User: A leucine on the target, a STAS/SEC14 domain-containing protein from Myxococcota, sits between two helices of a 76-residue minibinder. What surrounds it?

The target sequence is: MEIAIWSPVSLEEAGQWGREHERVVDSVGQPYVCFVDLRGAKVFPPEIVAAYVSTMKAEQQLVRTATMLPESALVALQIHRMIREAGHPERRAFSNADELRQWLGEVLDEKERARLEQRLARPAHCEP

The starting binder is: SPSPEELRLLQGAFADASEIFKEAYREDPESEIVKLALRELAAFLPIVNPELAHRFGATASYEEYVRHVLEYVLSQ

Backbone model:
């Protein structure tokens, strides 16, 4: 099973997220798990929100996805609304990394859990 | 300062955040998440409408500024 890790914290990164996600899903052709790191995210424009919801609704091979929320109350409300509209029961958002790790870890192997730990340990605004 | 295209995107983001805020406000206007979200909208306003934010900020206190922002958002 593939684990995809996304960190779209800017408008440019948010726009790139959908294309990169589509490529991974198309190329693998198997069930996948996703971690979305939004700890550094700012409020999204309506066009980006609509694109995220559309992508979320189209994900047919998603096993589970977990989103790490920013401290921003506005962004947290925005993300919860998007998850509610998308309707997938295995999509959740967390403000607590331990709860996220526990829930997402149920569907990961040891190598994938180690990769998740490495990502959670990075600062929210860390860039390559 | 933002480009015209960046300003348009930020204005749309403010409008959408305002609608999400209003939904939460109707459910529980005294909740902590609503109070924090209002402060964030107040910080966002000078970016998307600096003239209006300056007008609201001409008041004597931050609490008065936030009240003006609340009234503005609810009127939209």

Expert: That leucine, L74, lies in a helical stretch of the target with A73, L77, Q78, R81 and R84, while target loops contribute V43, P45 and S72. The binder covers this surface with its first and second helices. All structures and effects on binding described here are computed predictions, not measurements.

User: Is binding lost with E40->L, in the binder's second helix?

Expert: Yes, predicted binding declines sharply. Binder E40 hydrogen-bonds to target S72 and to the backbone of A73 and L74, where the target helix begins. A leucine side chain cannot make those bonds, and the mutant has no reliably placed binding position. E40 stays.

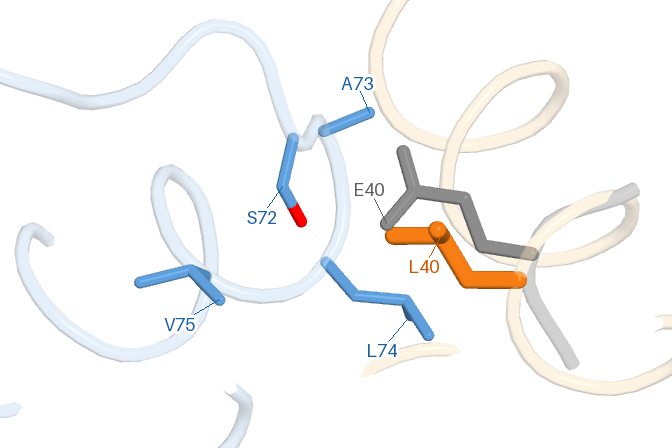
E40->L overlaid on the earlier pose, with the old side chain gray, the new one orange and target S72, A73, L74 and V75 blue. The close-ups each come from a single predicted structure, whose polar contacts are dashed; only those that persist from model to model count as bonds in the text.

User: Where does the E40->F mutant stand relative to the starting design?

Expert: Far behind it in predicted binding, so it is dropped. Again, where the binder sits becomes uncertain. A carboxylate suits the exposed backbone NH groups at the start of a helix, and an aromatic ring presumably offers nothing to replace that pairing.

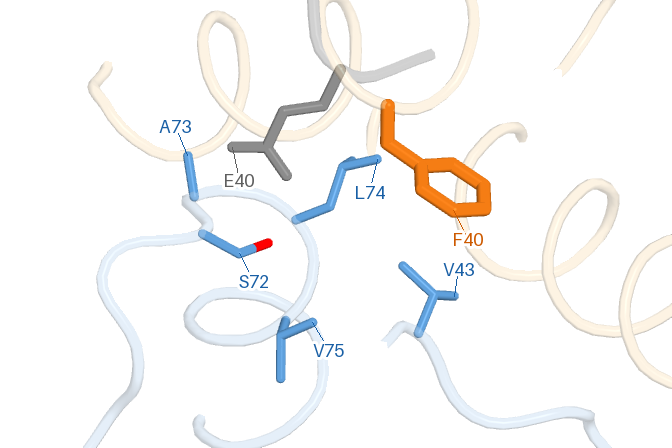
E40->F overlaid on the earlier pose, near target V43 and S72 through V75.

User: Would F44->M leave the binder holding the target any differently?

Expert: Yes, it is predicted to bind much more strongly. At this second-helix position, both side chains rest against target V43, and binder I33 now also reaches target A73. The slimmer, more flexible methionine may let the helix settle better than the rigid ring does. This mutant becomes the best design so far.

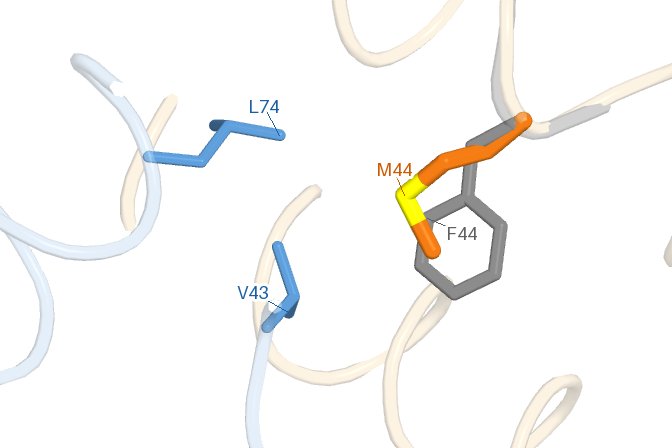
F44->M beside target V43 and L74.

User: Is adding R8->N likely to harm binding?

Expert: Yes, it is predicted to be harmful. In the best design so far, R8 on the first helix forms a salt bridge with target E47. The shorter, uncharged asparagine makes no lasting target contact, which probably accounts for the decline. R8 is retained.

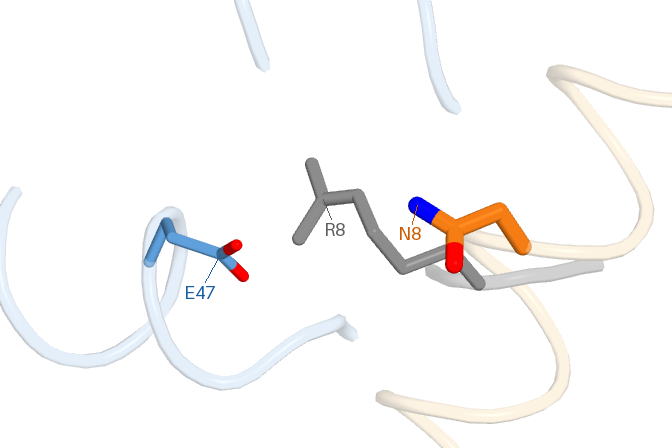
R8->N with target E47.

User: How does I20->Q fare against the best design so far?

Expert: About equally in the predictions, so I20 stays. From the first helix, isoleucine lies against target L77, Q78 and R81. Glutamine keeps Q78 and R81 but gives up L77, and binder D16 loses its salt bridge to target R81, with no evident net cost.

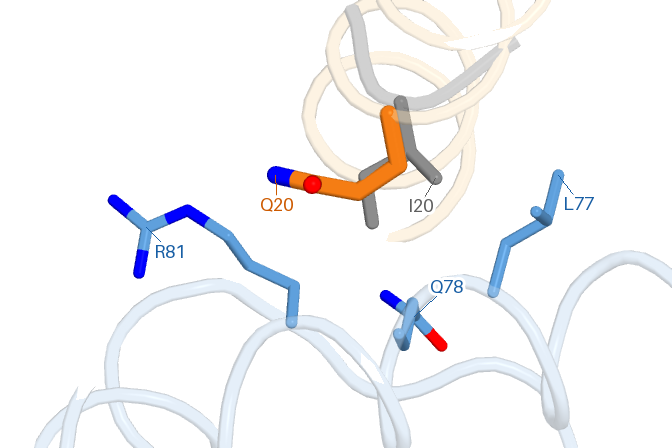
I20->Q facing target L77, Q78 and R81.

User: Would you class A17->D as enhancing affinity, reducing it or neutral?

Expert: It greatly reduces predicted affinity and is set aside. Binder A17, on the first helix, touches target L74. Aspartate does too, but the binder shifts: its E27 gains a salt bridge to target R84, while its L9 leaves target L11 and P45 and its A13 leaves target V43. A larger, charged group probably fits poorly against the leucine.

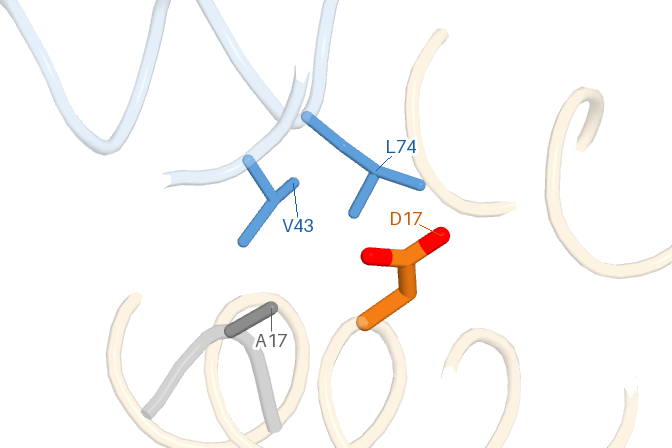
A17->D beside target V43 and L74.

User: Does L41->V cost any binding?

Expert: Yes, computed binding falls steeply, so L41 remains. Both residues touch target L74 from the second helix, but with valine, binder L9 loses target L11 and binder I33 loses target A73. Valine is shorter and less comfortable in a helix, and either property could loosen the fit.

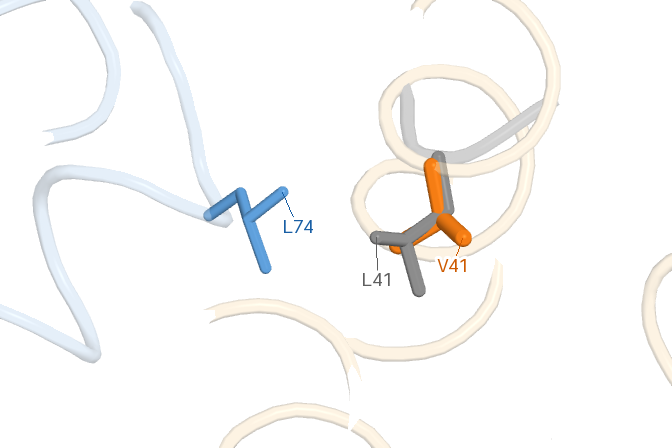
L41->V against target L74.

User: Where does E40->F stand now that the binder carries M44?

Expert: Far behind the best design so far, according to the prediction. Phenylalanine cannot reproduce glutamate's hydrogen bonds to target S72 and the A73 and L74 backbone, and no dependable arrangement of the complex emerges. Binder M44 does not compensate, and E40 is kept.

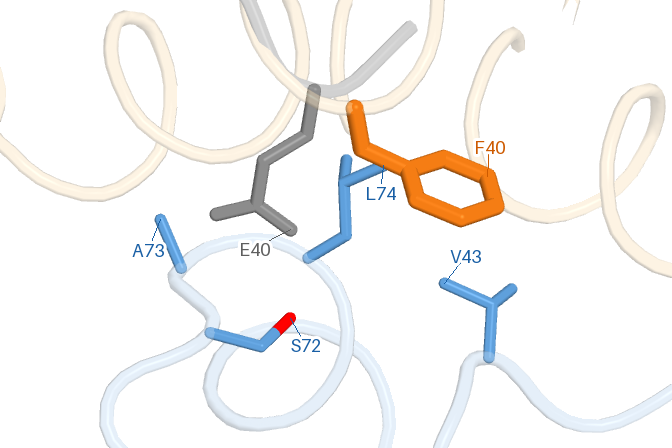
E40->F overlaid on the preceding design's pose, with target V43, S72, A73 and L74.

User: Would I20->S change how well the binder binds?

Expert: Yes, modelled binding is much stronger. Serine touches target L77, Q78 and R81, as isoleucine does. Binder A17, E23 and A37 gain packing against target Q78, R81 and A73, respectively, suggesting that a small residue lets the helices nestle closer. Binder L9 loses target L11, and binder D16 loses target P46 and its salt bridge to R81. The best design so far now carries S20 and M44.

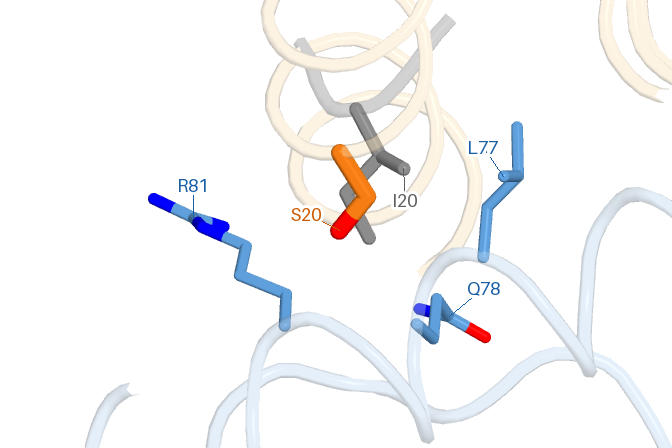
I20->S among target L77, Q78 and R81.

User: Is D16->K likely to be harmful?

Expert: Yes, binding is expected to weaken. Binder D16, on the first helix, hydrogen-bonds to target Q78. With lysine, the binder sits differently and the new side chain only grazes target A73. Losing that bond and bringing positive charge toward target R81 may both contribute. D16 stays.

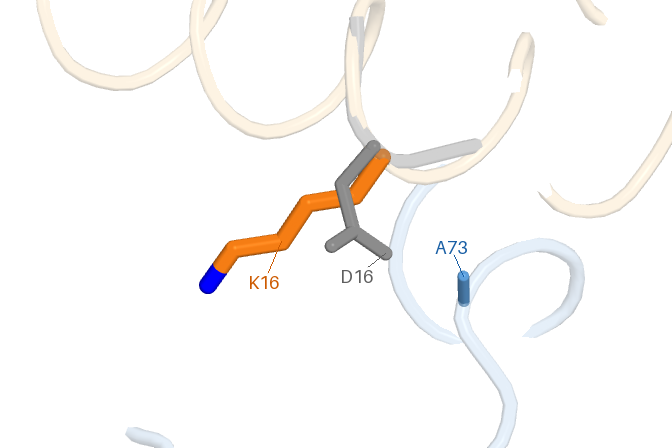
D16->K near target A73, with the old binder overlaid on the new pose.

User: How does the A17->Q mutant fare?

Expert: Much worse in predicted binding, so it is not kept. Glutamine preserves alanine's contacts with target L74 and Q78 and even hydrogen-bonds to Q78. Contacts with target R81 rearrange, however: binder D16 gains a salt bridge, S20 trades packing for a hydrogen bond, and E23 loses its salt bridge. Binder A13 also leaves target V43. Together with the aspartate result, this suggests little room at position 17.

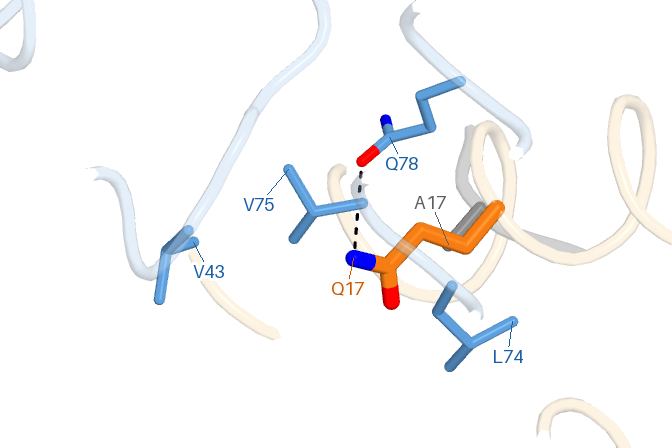
A17->Q with target V43, L74, V75 and Q78.

User: How would you categorise the effect of S20->A on affinity?

Expert: As neutral in the predictions, so S20 remains. Alanine meets the same target residues, L77, Q78 and R81, and binder D16 regains its salt bridge to R81. Serine and alanine perform alike, while the larger isoleucine and glutamine trail, so small size probably matters more than the hydroxyl.

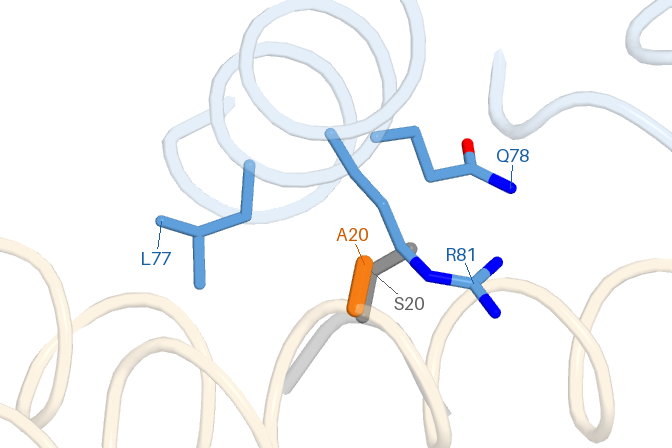
S20->A facing target L77, Q78 and R81.

User: Is binding lost with R8->A?

Expert: No, predicted binding is preserved, though the mutation is not carried forward. In the best design so far, R8 only brushes target E47, and alanine makes no persistent contact. The asparagine mutation removes a salt bridge from an earlier design, whereas here there appears to be little to lose.

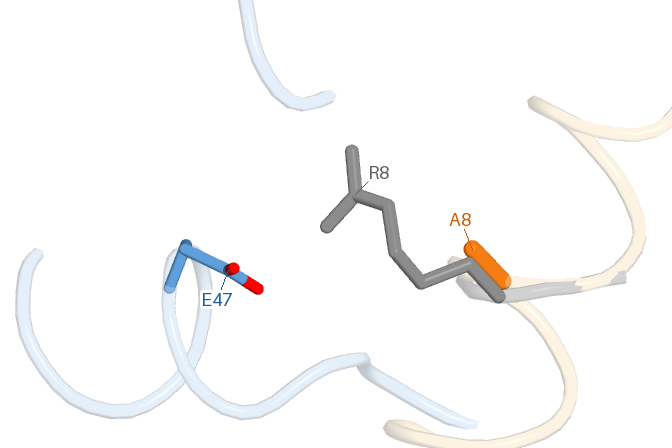
R8->A with target E47.

User: Where does A24->L stand against the best design so far?

Expert: Far behind in computed binding, so A24 stays. Both side chains meet target L77 from the first helix. With leucine, binder D16 recovers its contacts with target P46 and R81, but binder I33 loses target A73. The extra bulk may prop the neighbouring binder helix away from the target.

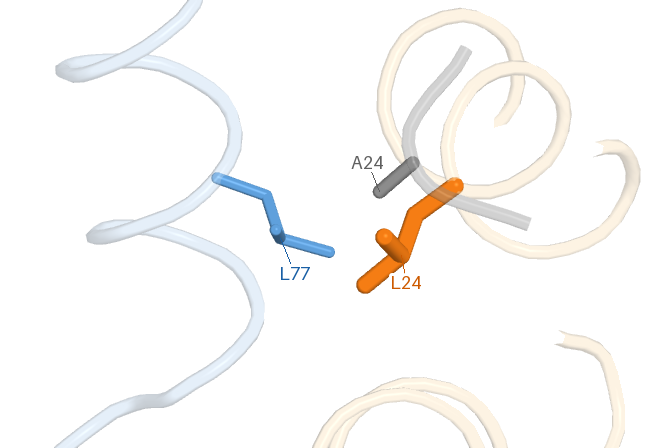
A24->L against target L77.

User: Would the D16->Y mutant bind any differently?

Expert: Yes, much more weakly, as modelled, and D16 is retained. Tyrosine lies against target V49, Q78 and R81 but lacks aspartate's hydrogen bond to Q78, and binder S20 loses touch with R81. As with lysine, a large side chain seems a poor substitute for a short hydrogen-bond acceptor.

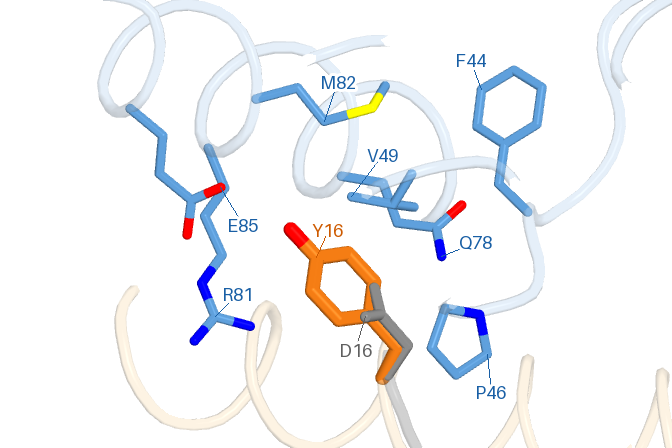
D16->Y among target residues including P46, V49, Q78 and R81.

User: Is H68->R likely to hurt binding?

Expert: No, it is predicted to be neutral. This position is on the binder's fourth helix, where neither histidine nor arginine holds any sustained contact with the target. H68 stays.

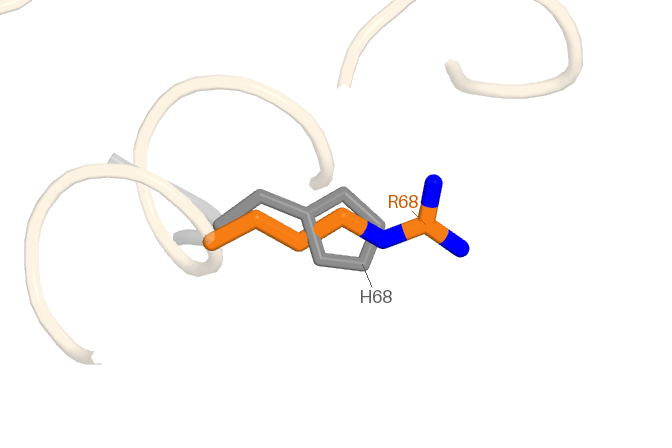
H68->R, with no target residue close enough to be shown.

User: Which design is best overall?

Expert: The one carrying F44->M and I20->S. Its predicted binding is far better than the starting design's, and its interface is modelled with confidence.

Its sequence is: SPSPEELRLLQGAFADASESFKEAYREDPESEIVKLALRELAAMLPIVNPELAHRFGATASYEEYVRHVLEYVLSQ

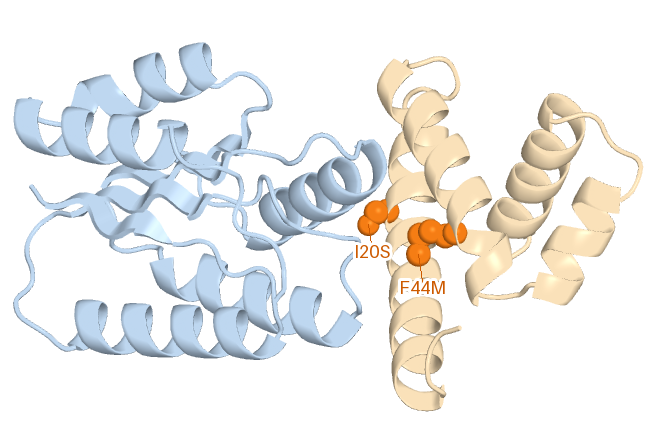
The whole final complex, with the target pale blue, the binder pale orange and the side chains from I20->S and F44->M as orange spheres.

User: What does this target want from a binder?

Expert: The predictions favor a close-fitting pair of helices with well-placed polar anchors. Binder E40 hydrogen-bonds to target S72 and the backbone of A73 and L74, and binder D16 to target Q78. Binder E23 forms salt bridges with target R81 and R84, though no mutant tests its importance.

Against target L74, L77 and Q78, the predictions favor small binder residues: alanine at 17 and 24, and serine or alanine at 20. Longer nonpolar side chains suit the second helix, with leucine at 41 against target L74 and methionine at 44 against target V43. Binder R8 seems to matter only when it forms a salt bridge with target E47.

In the binder, they argue against hydrophobic replacements for E40, lysine or tyrosine at 16, valine at 41, phenylalanine at 44, and added bulk at 17, 20 or 24, even when a larger side chain brings new contacts.